Minibinder replacements against bacterial ATPase P

The target was a bacterial ATPase P, possibly a single domain of it: MIRIDIPGYRTLNLQHLVLDYNGTLACDGQLISELIPPLRQLADNLTLHVITADTHGSAAQQLAAVSARLEVLEPNNQDVGKQRFIHQLGHDNCAAIGNGYNDHLMLRDAALGLAVIGPEAAATIALNAADTVCLSCYEALELLLRPTRLIATLRR

The starting design was a 78-residue minibinder: MSLEEQIARLLEELAREGGRRKARSFASLAERSGGDPERLRIIISALRAMVEKYRRRRRDGDEDEDDDDFYRRKRRRQ

Predicted complex (target, then binder):
Amino acid sequence: MIRIDIPGYRTLNLQHLVLDYNGTLACDGQLISELIPPLRQLADNLTLHVITADTHGSAAQQLAAVSARLEVLEPNNQDVGKQRFIHQLGHDNCAAIGNGYNDHLMLRDAALGLAVIGPEAAATIALNAADTVCLSCYEALELLLRPTRLIATLRR
Amino acid sequence: MSLEEQIARLLEELAREGGRRKARSFASLAERSGGDPERLRIIISALRAMVEKYRRRRRDGDEDEDDDDFYRRKRRRQ
Repeated sequence: MIRIDIPGYRTLNLQHLVLDYNGTLACDGQLISELIPPLRQLADNLTLHVITADTHGSAAQQLAAVSARLEVLEPNNQDVGKQRFIHQLGHDNCAAIGNGYNDHLMLRDAALGLAVIGPEAAATIALNAADTVCLSCYEALELLLRPTRLIATLRR
Repeated sequence: MSLEEQIARLLEELAREGGRRKARSFASLAERSGGDPERLRIIISALRAMVEKYRRRRRDGDEDEDDDDFYRRKRRRQ
């Protein structure tokens, strides 16, 4: 668990980190390898959940060095599917990272939603739904590891 | 107008359009970017889109605050 006390905003008691694979952890289907070290550090204190459409194990193979749970979602209504998933985990104990249209409900409902404006751009609806914005997934992971900047952004 | 000045104007405009919290998020992002022109241009592009989104919400008289209570509760949980 990661506890973050944000004065005037809320205390976060994070037990889960939920990330989309494509567009967030991966670029063109390939895991962004520089994310492996911060993911491994976060896995010491959070249960990592990676949402993927790939049932053939490509994401699992590329994430072999990271202790993460893979969640395969049906292709239809992915925005609702992601929302339902974090509610099943206990959305008040989740951080979520995303960038696309299908992430906006998950980002809005999570205790901490982080939107990434990466090389694949980000949907405006996801940027609006998130609590903070980042220019990379690496930065989003670093905010969770060293939350001083996050606290400064969100505090009153 | 410099990139920093464009960001400052867009942040002010976003705040005026009811996006004060979102403007703080983008201000923090701009500070973390360390003056990198490529990053600042990305931030400007995103800010312009956000200003337009907030203007549209106000112009339409949008009662799509169906989750505004949820967002306020999210902020008040301690």

All structures were computed, and every effect on binding reported here reflects a computational interface score rather than an experiment.

The first step, F26Y, was far inferior to the starting design by the score. Phe26, in the binder's second helix, had rested against the target's Val133, but with tyrosine there the binder could not be placed reliably. The added hydroxyl may have been hard to accommodate at a closely fitted, nonpolar spot. The starting design remained the template, the best design so far and the basis for the next replacement.

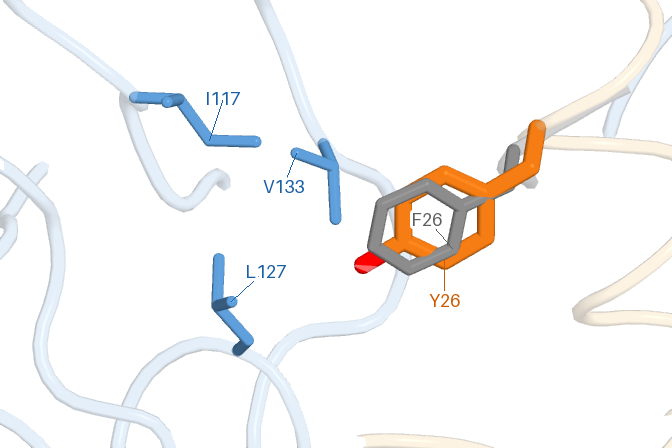
F26Y beside the target's Ile117, Leu127 and Val133, with the old side chain in gray, the new one in orange and target residues in blue. Only one of the repeated predictions is pictured each time, with dashes for its possible hydrogen bonds; the discussion ignores those that don't recur across predictions.

R77K left the score essentially unchanged and was not kept. Arg77, in the binder's tail, had formed a salt bridge with the target's Asp92, whereas lysine only grazed His91, Asp92 and Asp109. Elsewhere, binder Arg39 gained a salt bridge with target Glu139, and binder Ile42 met target Leu135. Either the lost bridge mattered little or these gains offset it.

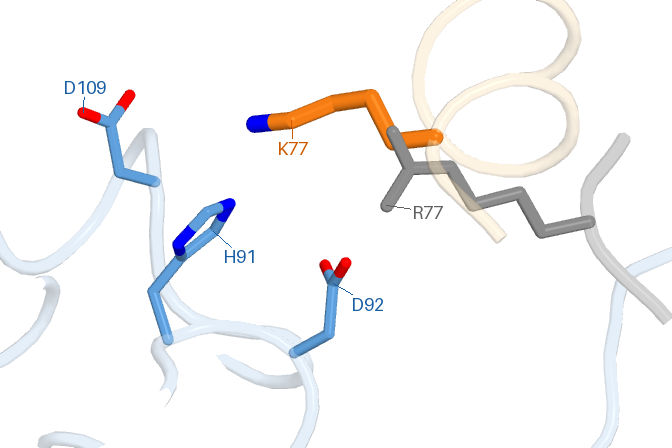
R77K near the target's His91, Asp92 and Asp109, with the old binder laid onto the new pose.

With S25Y, the modelled interface deteriorated sharply. Ser25, in the second helix, had hydrogen-bonded to the backbone of the target's Asp131, and the tyrosine variant had no dependable binding position. A large ring probably could not fit where a small side chain had approached the target's main chain so closely.

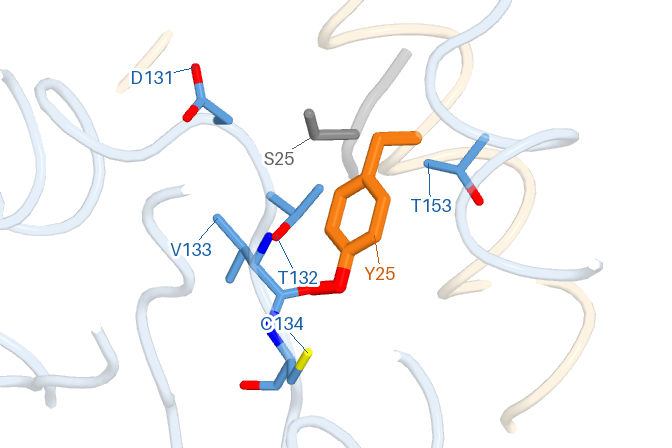
S25Y with the target's Asp131, Thr132, Val133, Cys134 and Thr153.

R21L was inferior by the score. Arg21, also in the second helix, had lain against the target's Leu154 and hydrogen-bonded to its backbone. Leucine, shorter and unable to form side-chain hydrogen bonds, kept no consistent contact with the target. The position seemed poorly suited to a purely hydrophobic residue.

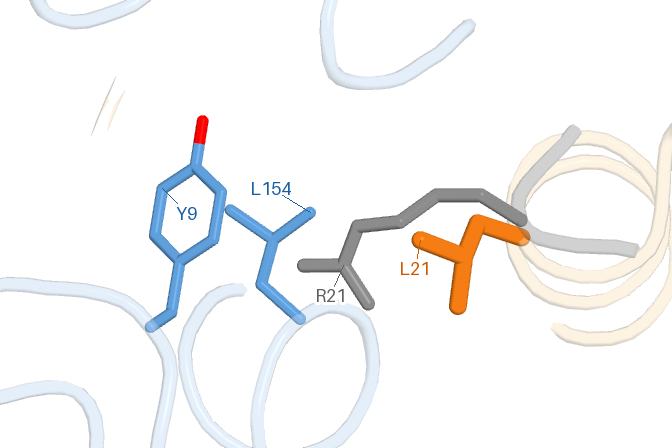
R21L near the target's Tyr9 and Leu154.

The replacement R24I caused a large deterioration in the modelled interface. The binder's Arg24 had reached from the second helix to hydrogen-bond with the backbone of the target's Thr153. Isoleucine has neither that reach nor a donor group, which may explain why the prediction no longer settled on a credible complex.

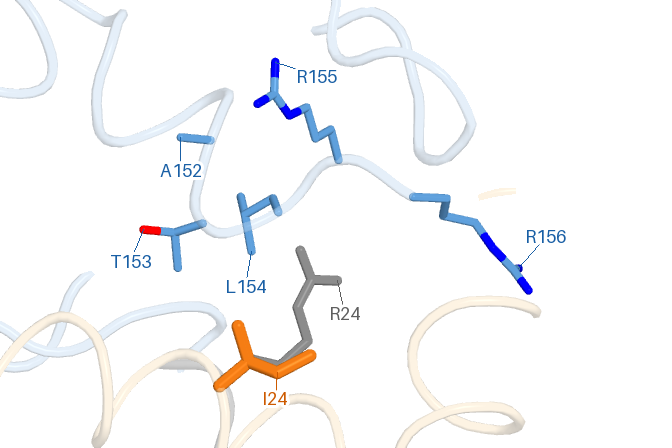
R24I beside the target's Ala152 to Arg156.

M50K scored as far inferior to the template. Met50, in the binder's third helix, had covered the target's Thr124, Leu127 and Asn128; with lysine, the binder's placement became uncertain. Both side chains are long and flexible, so the likely difficulty was burying a charge where methionine had offered a nonpolar surface.

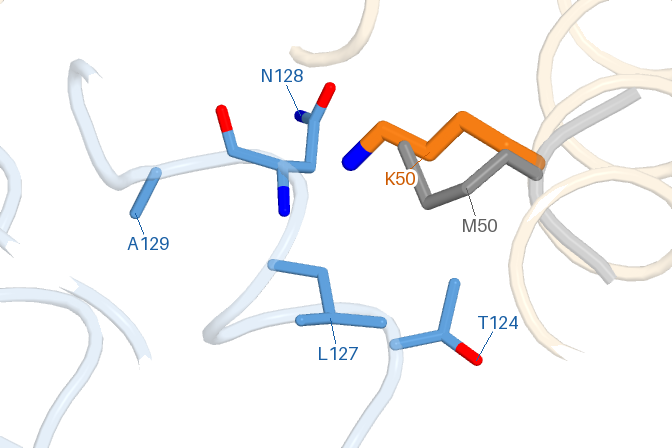
M50K near the target's Thr124, Leu127, Asn128 and Ala129, with the variant laid onto the earlier design's pose.

At the next step, S25N, the modelled interface improved. Asparagine kept the hydrogen bond that serine had made to the backbone of the target's Asp131, and the differences lay around it. Binder Arg21 gained a hydrogen bond to the backbone of target Asn128 as binder Lys22 lost one, while binder Ile42 and Phe70 came against target Leu135 and Asp131, respectively. A compact amide apparently fitted where tyrosine had not and let its neighbours settle favorably. S25N was carried into the template.

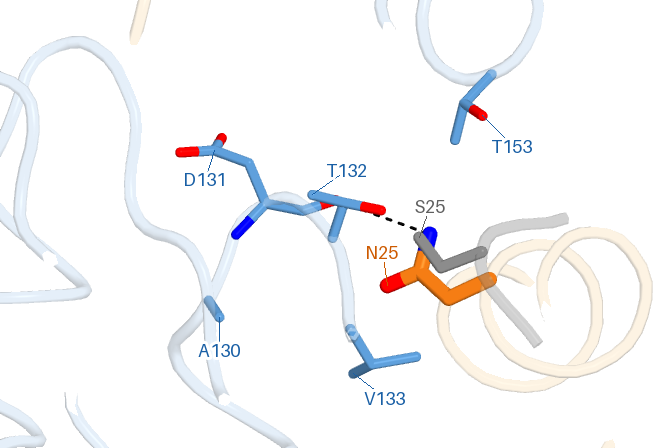
S25N with the target's Ala130, Asp131, Thr132, Val133 and Thr153.

K22Y proved far inferior by the score. Lys22, in the second helix, had hydrogen-bonded to the backbone of the target's Leu127 and Ala130 and leaned on Leu127 and Asn128. Tyrosine preserved all of this and added a bond to the Asn128 backbone, so its own contacts did not explain the result. Other hydrogen bonds were lost, from binder Arg21, Ser28 and Arg32 to target Asn128, Thr153 and Val133, respectively. The ring may have displaced the helix, or the lysine's charge may have mattered.

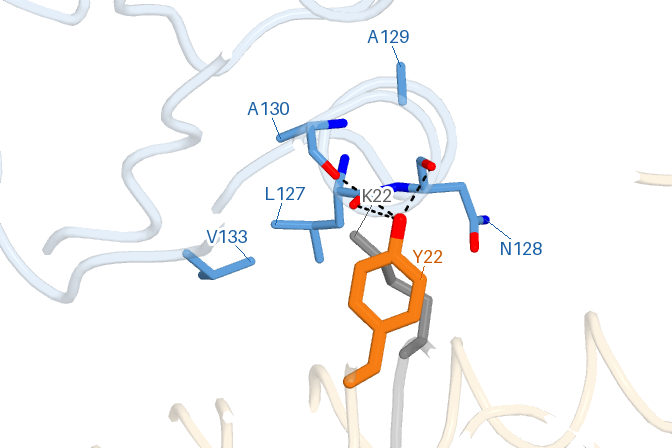
K22Y beside the target's Leu127 to Ala130 and Val133.

R73F made no appreciable difference to the score. Arg73, in the binder's fourth helix, had lain against the target's Arg108, bringing like charges together. Phenylalanine removed that pairing and touched Asp109 instead. Binder Phe70 and Lys74 gained contacts, while Ile42 lost one with target Ile117. Relieving the apparent repulsion brought no net benefit, and the template stayed as it was.

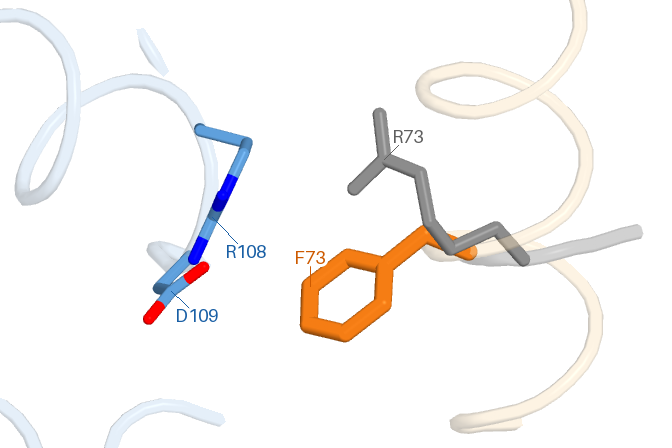
R73F next to the target's Arg108 and Asp109.

The score was likewise indifferent to R77V, which was not adopted. In this template, the binder's Arg77 only brushed the target's His87, His91, Asp92 and Asp109, and valine rested against Asp92. Since arginine, lysine and valine all performed similarly, this tail position appeared to contribute little.

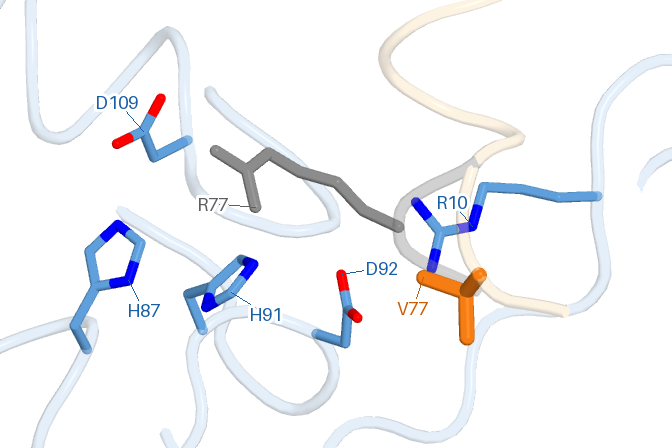
R77V near the target's Arg10, His87, His91, Asp92 and Asp109.

The modelled interface deteriorated with K22H. Histidine touched and hydrogen-bonded to the target's Asn128, but gave up lysine's bonds to the backbone of Leu127 and Ala130. Taken with the tyrosine result, this suggested that a flexible chain ending in a positive charge suited these backbone carbonyls better than a ring did.

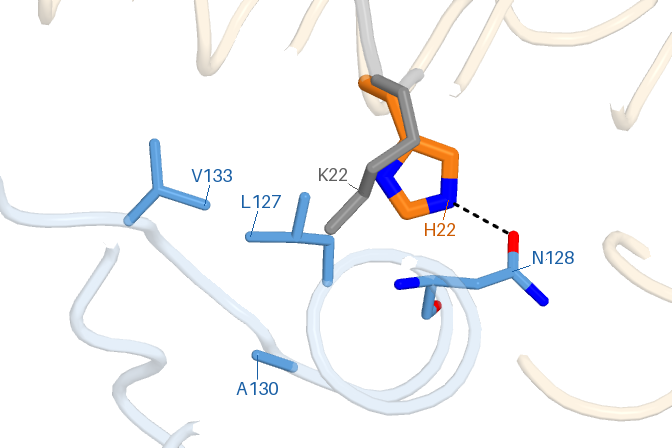
K22H with the target's Leu127, Asn128, Ala130 and Val133.

A49F was inferior by a wide margin in the score. Ala49, in the third helix, had scarcely reached the target's Thr124, and phenylalanine made fuller contact with it. However, binder Arg21 lost its hydrogen bonds to the backbone of target Asn128 and Ala130, and binder Asn25 moved from target Asp131 to Thr132 and Val133. The added bulk may have acted as a wedge, disturbing the neighbouring helix.

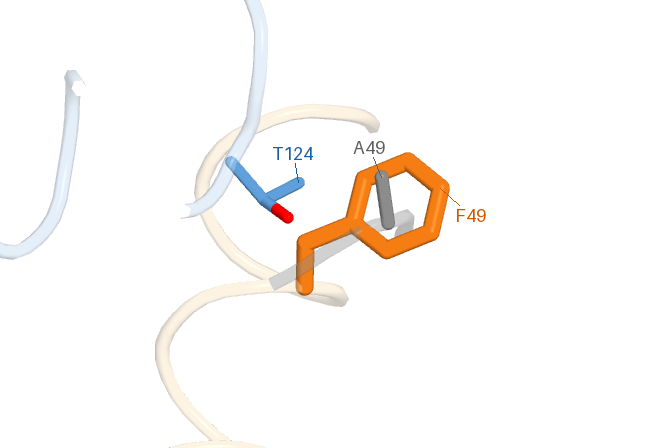
A49F beside the target's Thr124.

With R21E, the score stayed about level despite the reversal of charge. The binder's Arg21 had been hydrogen-bonding to the backbone of the target's Asn128 and Ala130, whereas glutamate merely skimmed Arg156. Binder Phe70 and Tyr71 also lost contacts. The contacts did not explain why this was tolerated when leucine, in the earlier template, was not, though polarity may have counted for more than any particular bond. Arg21 was retained.

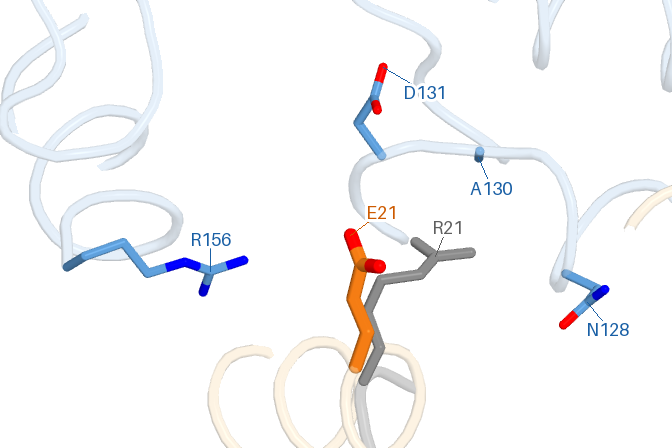
R21E near the target's Asn128, Ala130, Asp131 and Arg156.

F70K was superior by the score. Phe70, in the fourth helix, had lain against the target's acidic Asp131, while lysine hydrogen-bonded to the backbone of Asn128. Binder Arg21 shifted from target Asn128 and Ala130 to the Arg155 backbone, and binder Tyr71 gained a bond to the backbone of target Leu154. A positively charged donor probably matched this region of carbonyls and nearby negative charge better than a phenyl ring. The template now carried S25N/F70K.

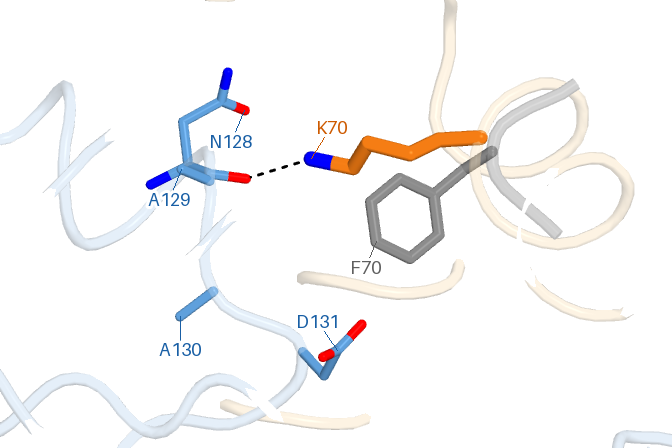
F70K with the target's Asn128, Ala129, Ala130 and Asp131.

Y71A made the modelled interface deteriorate. Tyr71, in the fourth helix, had contacted the target's Tyr9 and Leu154 and hydrogen-bonded to the backbone of Leu154 and Arg156. Alanine kept only the Tyr9 contact, and binder Arg21 and Arg24 also lost bonds near the target's C-terminal end. The tyrosine seemed to help secure that end, although this step could not separate the roles of its ring and hydroxyl.

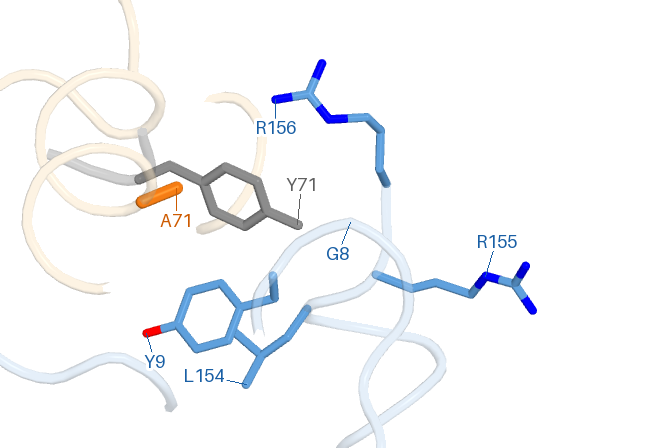
Y71A among the target's Gly8, Tyr9 and Leu154 to Arg156.

R75W came out inferior to the template by the score. Arg75, in the fourth helix, had touched the target's Tyr9 and sat near the like-charged Arg156. Tryptophan spread across Ile6, Tyr9, Arg10, Leu12, Asp131 and Leu154, and its backbone hydrogen-bonded to Tyr9. Meanwhile, binder Tyr71 lost its bond to target Arg156, and binder Lys74 lost contact with target Tyr9. The larger footprint may have come at the expense of better-placed neighbours.

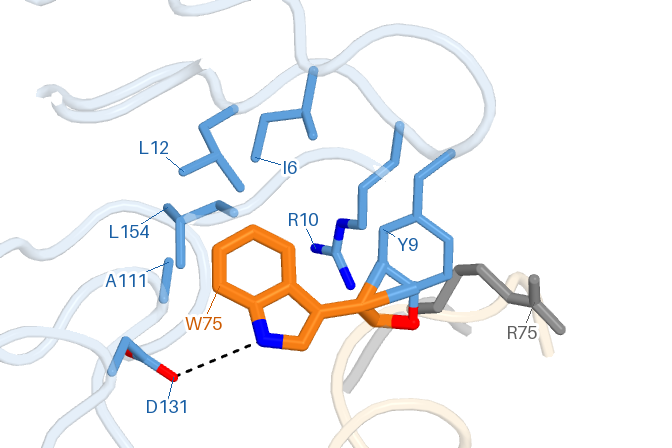
R75W with the target's Ile6, Tyr9, Arg10, Leu12, Asp131 and Leu154.

A large deterioration of the modelled interface followed F26L. Leucine still touched the target's Val133, but the binder shifted, and its Arg21, Arg24 and Asn25 lost hydrogen bonds to the backbone of target Arg155, Ala152 and Asp131, respectively. New contacts elsewhere did not compensate. With tyrosine also far inferior, the site appeared to depend on the particular shape of phenylalanine as well as its hydrophobicity.

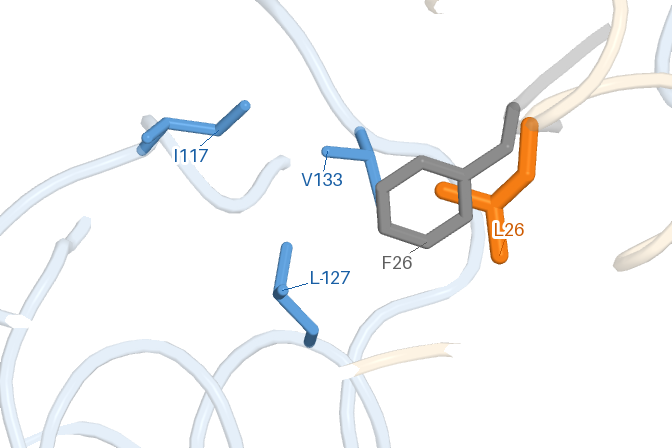
F26L beside the target's Ile117, Leu127 and Val133.

By the score, R24Y was inferior. In this template, the binder's Arg24 hydrogen-bonded to the backbone of the target's Ala152, Thr153 and Arg155. Tyrosine kept the Ala152 bond and lay against Thr153, while binder Arg21 and Tyr71 lost bonds to target Arg155 and Arg156. Arginine's branched, charged tip can engage several carbonyls at once, something that a hydroxyl could presumably mimic only in part and isoleucine not at all.

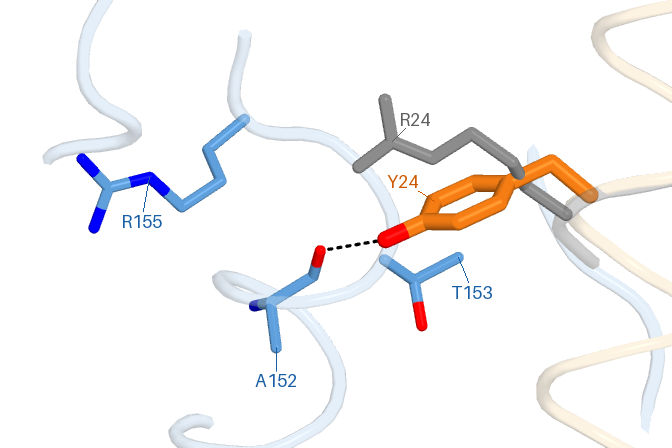
R24Y near the target's Ala152, Thr153 and Arg155.

The modelled interface improved with Y54R. In the third helix, arginine hydrogen-bonded to the target's Asn128 just as tyrosine had. Binder Lys22 gained a bond to the Asn128 backbone and a contact with target Val133, and binder Asn25 switched its backbone partner from Asp131 to Val133. Binder Leu29 lost contact with target Cys134, and binder Arg32 lost its salt bridge with target Glu139. The contacts gave no clear cause, but the more flexible donor may have allowed a better overall fit. Y54R joined the template.

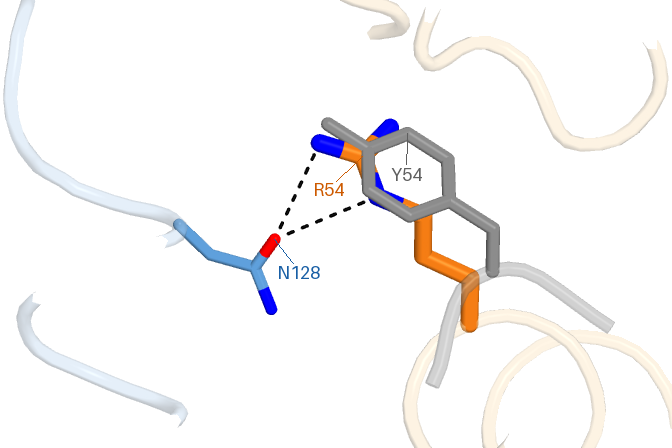
Y54R beside the target's Asn128.

The best design overall carried S25N/Y54R/F70K. It was far superior to the starting design by the score, and its interface was predicted with confidence: MSLEEQIARLLEELAREGGRRKARNFASLAERSGGDPERLRIIISALRAMVEKRRRRRRDGDEDEDDDDKYRRKRRRQ

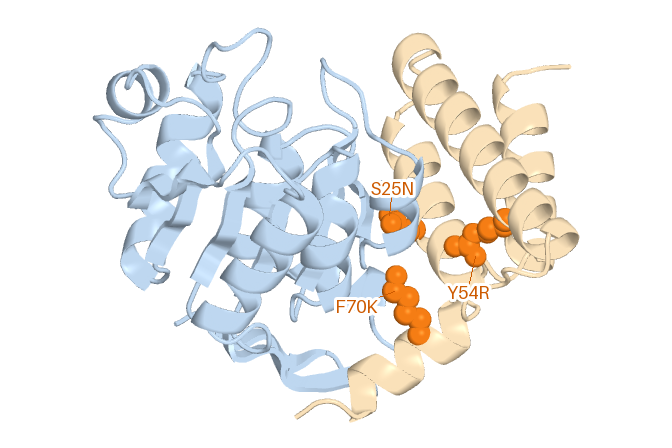
The whole final complex, with the target in pale blue, the binder in pale orange and the side chains that differ from the start as orange spheres.

Overall, the predictions favored a binder that offered hydrogen-bond donors to two stretches of target backbone. Along the target's Leu127 to Val133, these were lysines at binder positions 22 and 70 and a compact asparagine at 25, with arginine at 54 also engaging Asn128. Along the target's Ala152 to Arg156, they were arginine at binder position 24 and tyrosine at 71. Arg21 joined them, although glutamate was tolerated there in an earlier template.

Nonpolar contact was best supplied by the binder's Phe26 against target Ile117 and Val133 and its Met50 against target Leu127 and Asn128, with a small residue at 49 facing target Thr124. Binder Leu29, Arg39, Ile42, Ile43, Lys53 and Lys74 also contacted the target in the final model, but were never replaced, so their importance remained untested. Binder positions 73 and 77 accepted the replacements tried.

The predictions argued against rings at binder positions 22, 24, 25, 49 and 75, aliphatic residues at 21 and 24, a charge at 50, truncation of Tyr71, and even the conservative replacements tried for Phe26. Extra contact from a bulky side chain repeatedly coincided with lost hydrogen bonds elsewhere and weaker predicted binding, whereas each improvement in the modelled interface came from a polar side chain that made or kept a hydrogen bond to the target's Asn128 or Asp131.